Client: The target is the polymerase nucleotidyl transferase domain-containing protein from Chloroflexota.

Target sequence: MPHSKVTPKRQKLAVRRQSRNSKRAIPAITPIGSDAPVSKTLPKAVRRIVRELRPQKIILFGSYAYGNPTPDSDVDLLVIMESDAPRTERFLAVARLLRPRVFPLDLLVHTPKEIHHSLTHRDFFIQEITSRGKVLYERSG

Starting nanobody, numbered sequentially along the chain: QVQLVESGGGLVQAEGSLRLSCLVSGDISRLYVAGWYRQAPGKQREFVARINDADYTYYADSVRGRFTISKDNSKKTLYLQMGSLQPEDTAVYYCRLKGPNIYWGQGTQVTVSS

Co-folded model of the target and the binder:
């Protein structure tokens, strides 16, 4: 990760492109059947997940991160957390914290080891999520 | 490039069974979130069934107990086993895959005669 600007114009442009989605505000779309916009409900959901499960990272992807969401669009989340539990149990642990459901949800829950494997084995979906997605939470240290 | 091709549709008598398949080809490593939708003449496309990365399944109330969704990541194929078919199940059935984009198949016709 470059912290210095040794070649400022080229490095600044590359850094700006890499971080562009991270600076984008969460769209204020009110889902069908909800009384609050995702811009207000999603940060609350993230805080609950972080408090209860202590994940390494939470990434928003799909239309809310880099597209044009509509009121029937899913909120697409990748939660990266250490766990010895099977994928089904990890999914349920996160999913129950999001009840009652206030937005349509697509949820992926992967360990850091699984993400590393995907990134080294040409998993283009995970590659796009981790490169273009909006980081909603990242554990420091 | 990702392509979805449905197969297994056809004409069947009421109370009969069909198994739909959706073969996924192209740059996809696994079926993360996949599902079936259907559209009857003169109606809007409606949700039928969905299976996610954790193999959790969801069904429309109208098909719960009669239809079973499954997938095989090694064959990159999504399935819909349809039992106890009724005339109101007549529709074009579409598979849908969520990846870098939303991908849809061309559809396969299911016709249930009384």
């Amino acid at each position: 990760m470059p912290h210095s600007k040794v070649t400022p114009k080229r490095q600044k442009l590359a850094v700006r492109r890499q971080s562009r989605n991270s600076k984008r505000a969460i769209p204020a779309i009110t889902p069908i059947g909800s009384d609050a916009p995702v811009s207000k409900t999603l940060p609350k959901a993230v805080r609950r997940i972080v408090r209860e499960l202590r994940p390494q990272k939470i990434i928003l992807f799909g239309s809310y991160a880099y597209g044009n969401p509509t009121p029937d669009s899913d909120v697409d989340l990748l939660v990266i957390m250490e766990s010895d539990a099977p994928r089904t149990e990890r999914f349920l642990a996160v999913a129950r914290l999001l009840r009652p459901r206030v937005f349509p949800l697509d949820l992926l829950v992967h360990t850091p080891k699984e993400i590393h494997h995907s990134l080294t084995h040409r998993d283009f979906f995970i590659q796009e999520i981790t490169s273009r997605g909006k980081v909603l939470y990242e554990r420091s240290g | 490039q990702v392509q979805l091709v449905e197969s297994g549709g056809g004409l069947v008598q009421a109370e009969g069974s069909l198994r739909l398949s959706c073969l996924v080809s192209g740059d996809i490593s696994r079926l993360y979130v996949a599902g079936w939708y259907r559209q009857a003449p003169g109606k809007q496309r409606e949700f039928v069934a969905r299976i996610n990365d954790a193999d959790y399944t969801y069904y429309a109330d109208s098909v719960r107990g009669r239809f079973t969704i499954s997938k095989d990541n090694s064959k990159k194929t999504l399935y819909l086993q349809m039992g106890s078919l009724q005339p109101e199940d007549t529709a074009v059935y579409y598979c849908r895959l969520k990846g870098p984009n939303i991908y849809w198949g061309q559809g396969t016709q299911v016709t249930v005669s009384s």

Consultant: All structures and outcomes here are computed rather than measured, so real binding may differ.

Client: The first step is R30E, in the binder's CDR1. What happens?

Consultant: Predicted affinity falls sharply. The binder's Arg30 sits near the target's Arg87, so reversing its charge might seem to relieve a repulsion. Yet the variant has no reliable placement on the target, which leaves no contacts to explain the loss. The starting design remains the baseline.

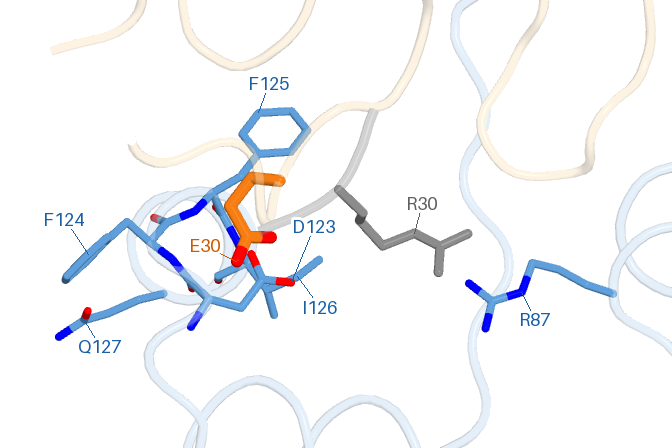
R30E laid onto the earlier pose near target Arg87 and Asp123, with the old side chain gray, the new orange and target residues blue. The close-ups each come from a single predicted structure, whose polar contacts are dashed; the text follows the consensus of the predictions, so the two can differ.

Client: What about Y32R, in the same loop?

Consultant: It is predicted to impair binding severely. The binder's Tyr32 nestles against target Leu108, His110, Asp123, Phe125 and Ile126, and hydrogen-bonds to Asp123. Arginine forms a salt bridge with Asp123 but keeps only the Phe125 packing, while binder Ser29 loses its hold on Asp123. A charge pair apparently cannot replace the ring's broad fit.

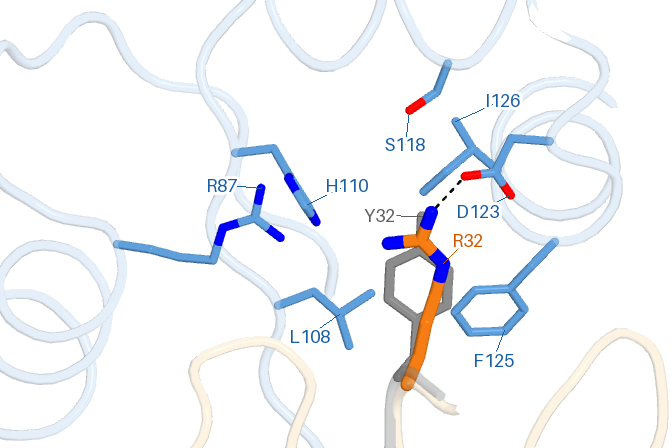
Y32R among target Leu108, His110, Asp123, Phe125 and Ile126.

Client: And Y32F/R96L, spanning CDR1 and CDR3?

Consultant: The pair is predicted to destabilize the complex greatly. Phenylalanine lacks the hydroxyl that Tyr32 can offer target Asp123, while binder Arg96 has no consistent target contact to lose. The missing hydroxyl is a plausible cause, but the variant's pose is uncertain and neither substitution is tested alone.

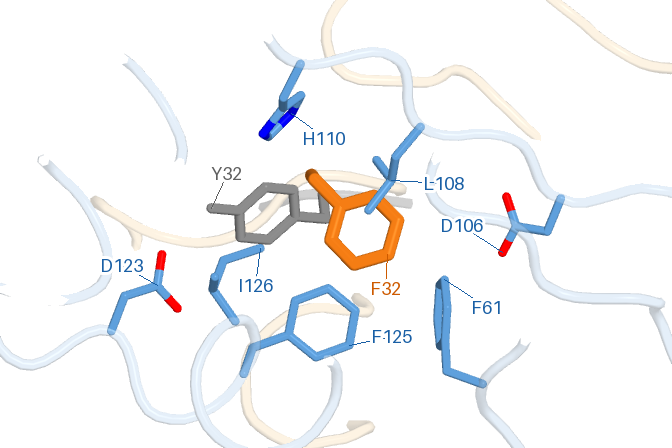
Y32F beside target Leu108, His110, Asp123 and Phe125.

Client: How does R30Q/A54Q fare?

Consultant: Predicted affinity decreases steeply. In the baseline, CDR2's Ala54 rests against target Arg87 and Phe91, and its backbone hydrogen-bonds to Thr88. Glutamine adds bulk there, while R30Q removes the binder's positive charge near Arg87. No dependable pose emerges, so the cause remains unresolved.

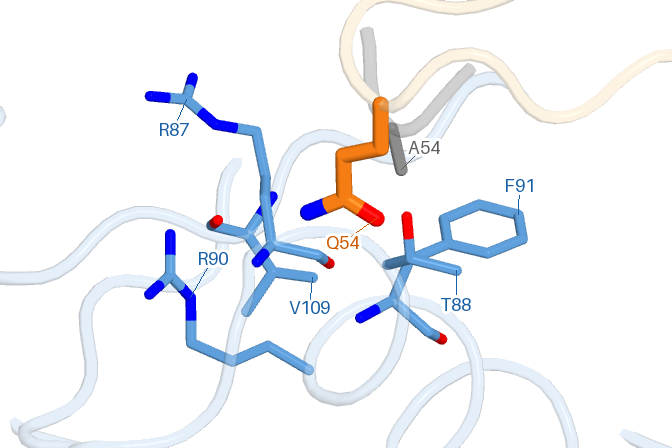
A54Q laid onto the earlier pose, with target Arg87, Thr88 and Phe91.

Client: What does G99Y/P100V do in CDR3?

Consultant: It is predicted to boost binding and becomes the baseline. The binder's Gly99 only grazes target Phe125, whereas Tyr99 packs against it. Pro100 also lies against Phe125, but its replacement, Val100, meets target Phe124. Binder Arg50 gains a salt bridge to target Asp74 as well. Covering both aromatic rings with this loop may help, though neither substitution can take the credit alone.

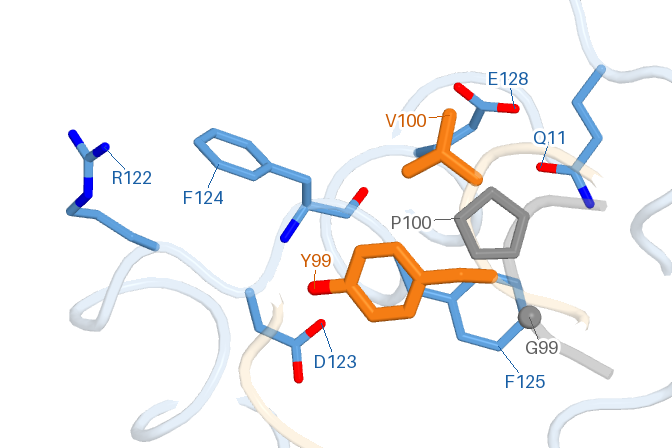
G99Y/P100V near target Asp123, Phe124, Phe125 and Glu128.

Client: With those carried forward, what about R96F?

Consultant: Predicted affinity falls, so Arg96 stays. Neither arginine nor phenylalanine at this CDR3 position touches the target consistently, and the only gain is packing between binder Val100 and target Glu128. The contacts do not explain the decline.

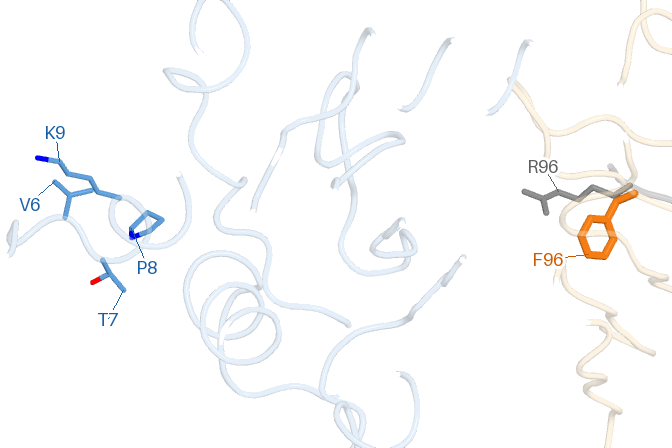
R96F with target Val6, Thr7, Pro8 and Lys9.

Client: What comes of Y32S?

Consultant: This is predicted to diminish binding greatly. The binder's small Ser32 reaches target Phe125 but gives up Leu108, Ile126 and Asp123, including the hydrogen bond. The pose shifts, and binder Ser29 stops packing against Asp123. A hydroxyl alone seems insufficient without the ring that positions it and fills the site.

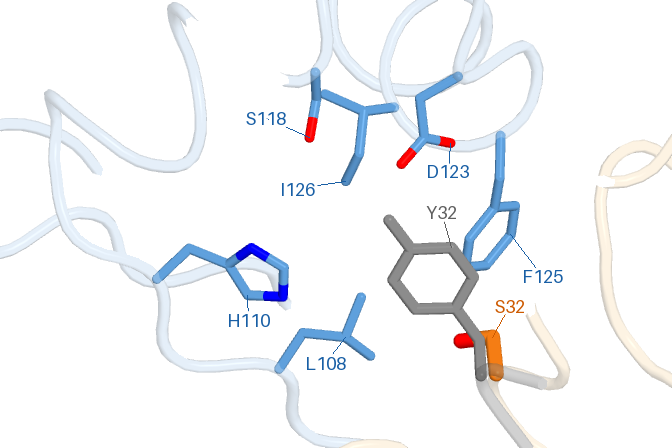
Y32S among target Leu108, Asp123, Phe125 and Ile126.

Client: And the step V33K/N101L?

Consultant: Predicted affinity is essentially unchanged, and the baseline stands. CDR1's Val33 only brushes target Asp106, while Lys33 packs against it and forms salt bridges with Asp74 and Asp106. However, binder Arg50 loses its bridges to those same residues, suggesting that one positive group simply replaces another. CDR3 position 101 has no lasting contact either way. New contacts from binder Tyr32 to target His110 and binder Tyr99 to target Asp123 bring no evident net benefit.

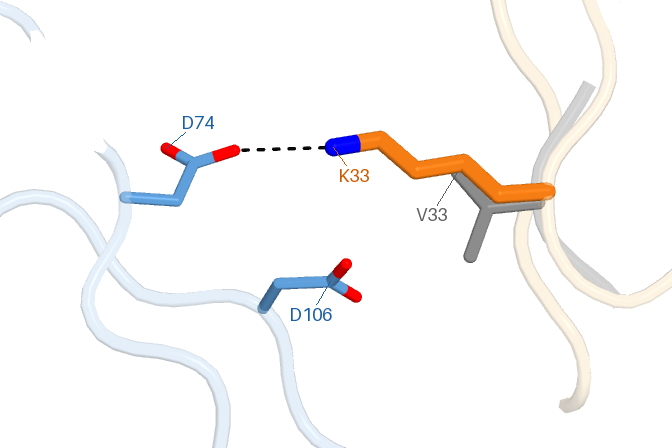
V33K beside target Asp74 and Asp106.

Client: What is the effect of D53E/K98R, in CDR2 and CDR3?

Consultant: Together they are predicted to impair binding. Binder Glu53 keeps the aspartate's salt bridge to target Arg87, hydrogen bond to His110 and contact with Leu108, and packs more widely. Binder Arg98, like the lysine, pairs with target Asp76 and Asp106, but binder Arg50 loses its bridge to Asp106. The larger side chains may fit this charged network less well, although their effects cannot be separated.

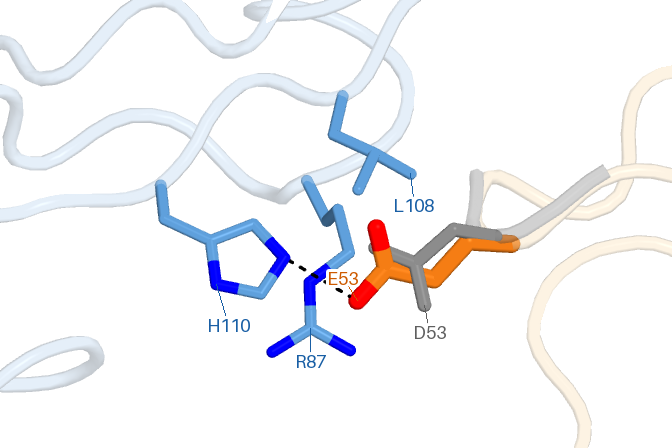
D53E with target Arg87, Leu108 and His110.

Client: How about D53Y/N101S?

Consultant: Predicted affinity decreases. In a shifted pose, binder Tyr53 lies against target Arg87, Leu108, Val109 and His110, and hydrogen-bonds to the Val109 backbone. It gives up the aspartate's salt bridge to Arg87 and hydrogen bond to His110. Binder Ser101, like the asparagine, has no regular partner on the target. Added packing may not repay the lost polar contacts, though D53Y is not tested alone.

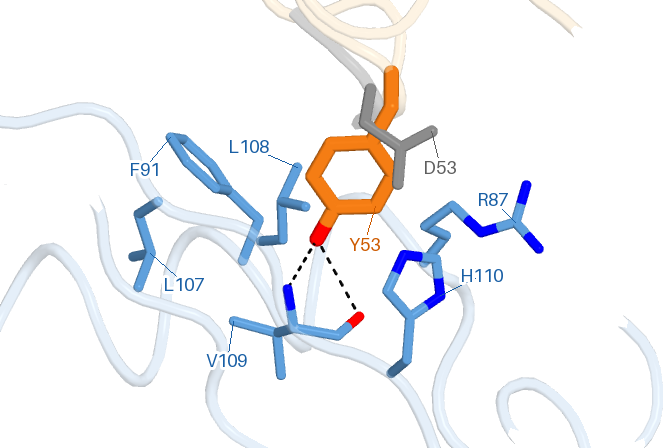
D53Y near target Arg87, Leu108, Val109 and His110.

Client: What happens with N52W, in CDR2?

Consultant: It is predicted to destabilize the complex. Binder Asn52 makes only glancing contact with target Phe91 and Leu107. Tryptophan packs against Phe91 and hydrogen-bonds to target Asp106, but the neighboring binder Asp53 loses its hydrogen bond to target His110. The large ring may make its own contacts at its neighbor's expense.

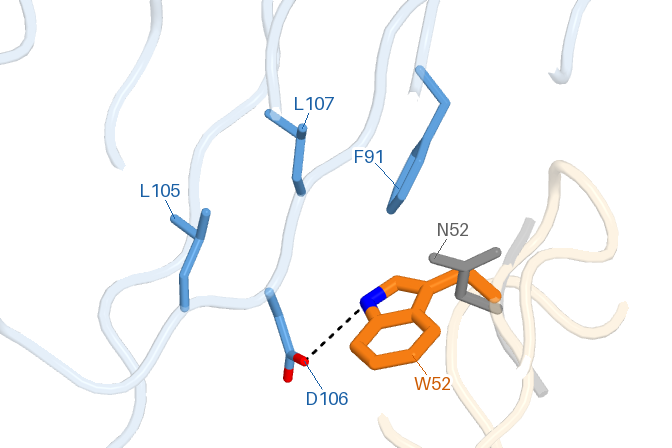
N52W beside target Phe91, Asp106 and Leu107.

Client: And A54Q/Y56I, further along that loop?

Consultant: Predicted affinity falls. Both new side chains still touch target Phe91, but position 54 loses Arg87 and the backbone hydrogen bond to Thr88, and position 56 loses Leu92. The binder shifts, with its Tyr32 leaving target Asp123 and Ile126 for Phe61 and Asp76. Changes in CDR2 thus appear able to unsettle CDR1, though either substitution could be responsible.

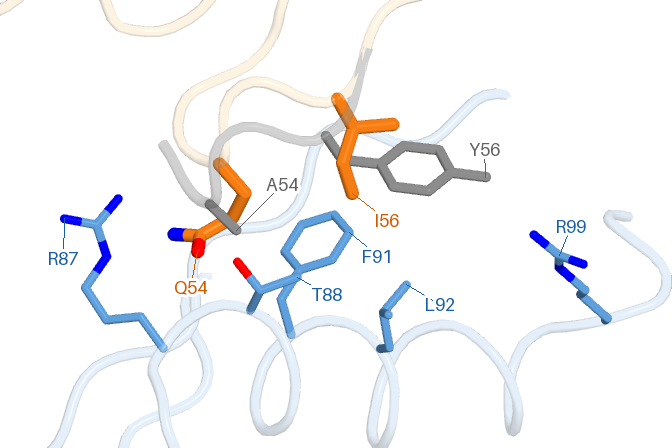
A54Q/Y56I with target Arg87, Thr88, Phe91 and Leu92.

Client: What does Y99D do?

Consultant: Predicted affinity rises, making this the new baseline. Binder Asp99 still packs against target Phe125, so that contact needs no aromatic ring. Elsewhere, binder Tyr32 gains packing with target His110 and binder Asp53 with target Arg87, while binder Ser29 loses its hydrogen bond to target Asp123. The smaller residue may let the other loops settle more closely; no new salt bridge accounts for the gain.

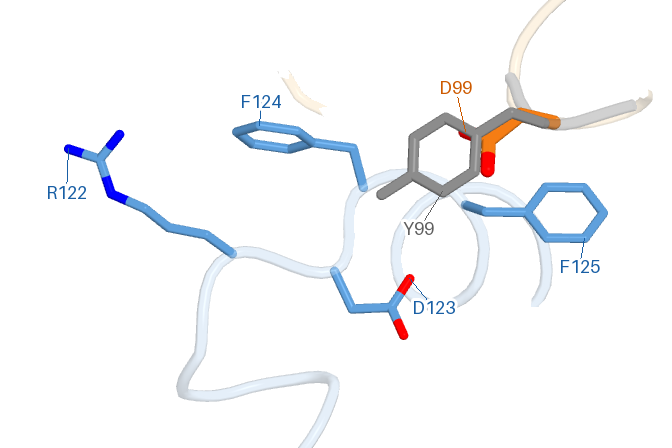
Y99D near target Arg122, Asp123, Phe124 and Phe125.

Client: From that baseline, how does A54Y fare?

Consultant: The substitution is predicted to diminish binding. Binder Tyr54 keeps target Arg87 and Phe91 and adds Leu108, but trades the Thr88 hydrogen bond for one to the Val109 backbone. The pose moves: binder Arg30 now reaches target Asp123 and Phe125, while binder Asp27, Ser29 and Tyr32 lose their packing with target Phe124, Asp123 and His110, respectively. Bulk here seems to displace the binder, consistent with the glutamine variants.

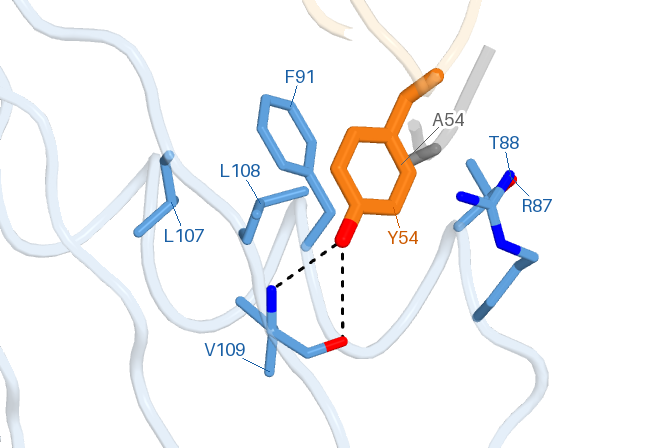
A54Y among target Arg87, Thr88, Phe91, Leu108 and Val109.

Client: What about V100A, in CDR3?

Consultant: Predicted affinity decreases. In the current baseline, binder Val100 rests against target Phe124 and Glu128, whereas alanine only skims Phe125 and Glu128. The pose shifts and binder Tyr32 loses target His110, although binder Ser29 regains its hydrogen bond to target Asp123. Alanine is probably too short to support this edge of the interface.

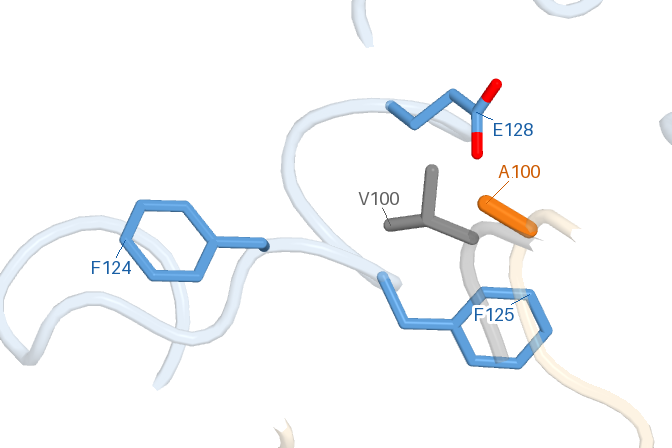
V100A beside target Phe124, Phe125 and Glu128.

Client: And K98Y, in the same loop?

Consultant: It is predicted to destabilize the complex severely. Binder Lys98 forms salt bridges with target Asp76 and Asp106, which a neutral tyrosine cannot do. The variant cannot be placed with confidence, but leaving that acidic patch without the lysine's charge is a likely cause.

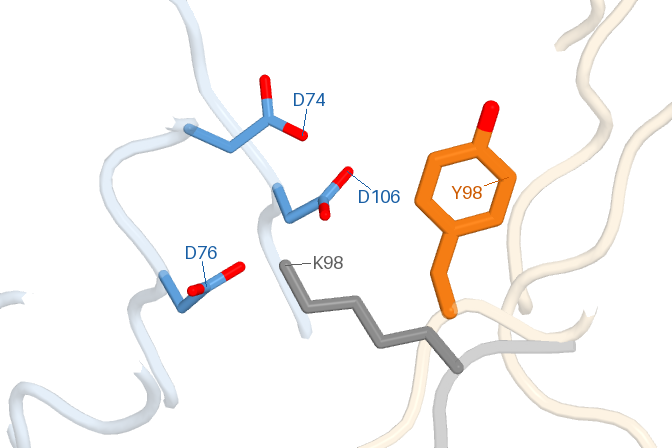
K98Y laid onto the earlier pose, with target Asp74, Asp76 and Asp106.

Client: What comes of V33F, in CDR1?

Consultant: This step is predicted to improve binding, and it is kept. Where binder Val33 scarcely reaches target Asp106, Phe33 packs against Asp106, Leu108 and Phe125, with no contacts lost elsewhere. The ring appears to fill unused space beside the hydrophobic surface that binder Tyr32 already covers. Lysine at this position, by contrast, seemed mainly to take over existing salt bridges.

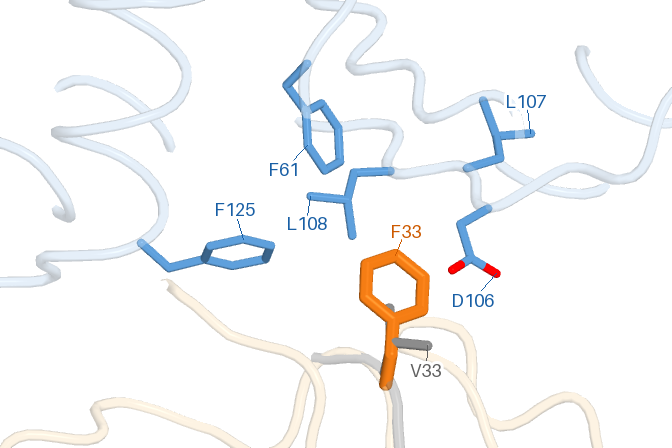
V33F with target Asp106, Leu108 and Phe125.

Client: Which design comes out best overall?

Consultant: The one carrying V33F/G99D/P100V. Its predicted affinity is far higher than that of the starting design, and its interface is modelled with confidence.

Final sequence: QVQLVESGGGLVQAEGSLRLSCLVSGDISRLYFAGWYRQAPGKQREFVARINDADYTYYADSVRGRFTISKDNSKKTLYLQMGSLQPEDTAVYYCRLKDVNIYWGQGTQVTVSS

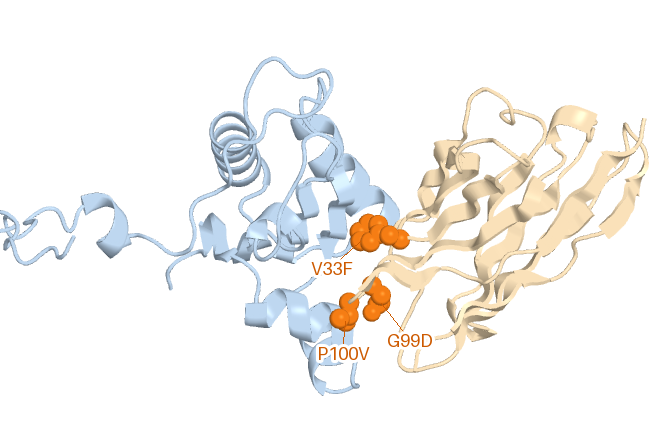
The whole final complex, with the target pale blue, the binder pale orange and the side chains of V33F/G99D/P100V as orange spheres.

Client: What does this target want from a binder?

Consultant: The predictions favor aromatic CDR1 residues over the target's Leu108 and Phe125: phenylalanine at binder position 33, and tyrosine at 32, where it also hydrogen-bonds to target Asp123. They favor complementary charges around that core, with binder Lys98 facing target Asp74, Asp76 and Asp106, and binder Asp53 engaging target Arg87 and His110.

Along the target helix bearing Thr88, Phe91 and Leu92, the preferred binder residues are a small Ala54 and an aromatic Tyr56. In CDR3, valine at 100 covers target Phe124, and aspartate at 99 does better than tyrosine against target Phe125.

The predictions argue against replacing the binder's Tyr32 or Lys98, enlarging positions 52 to 54, or shrinking Val100. They also favor keeping its Arg30 and Arg96, since every variant that changes either fares worse, for reasons the contacts leave unclear. Added bulk looks most useful where it fills a gap and leaves the existing contacts in place.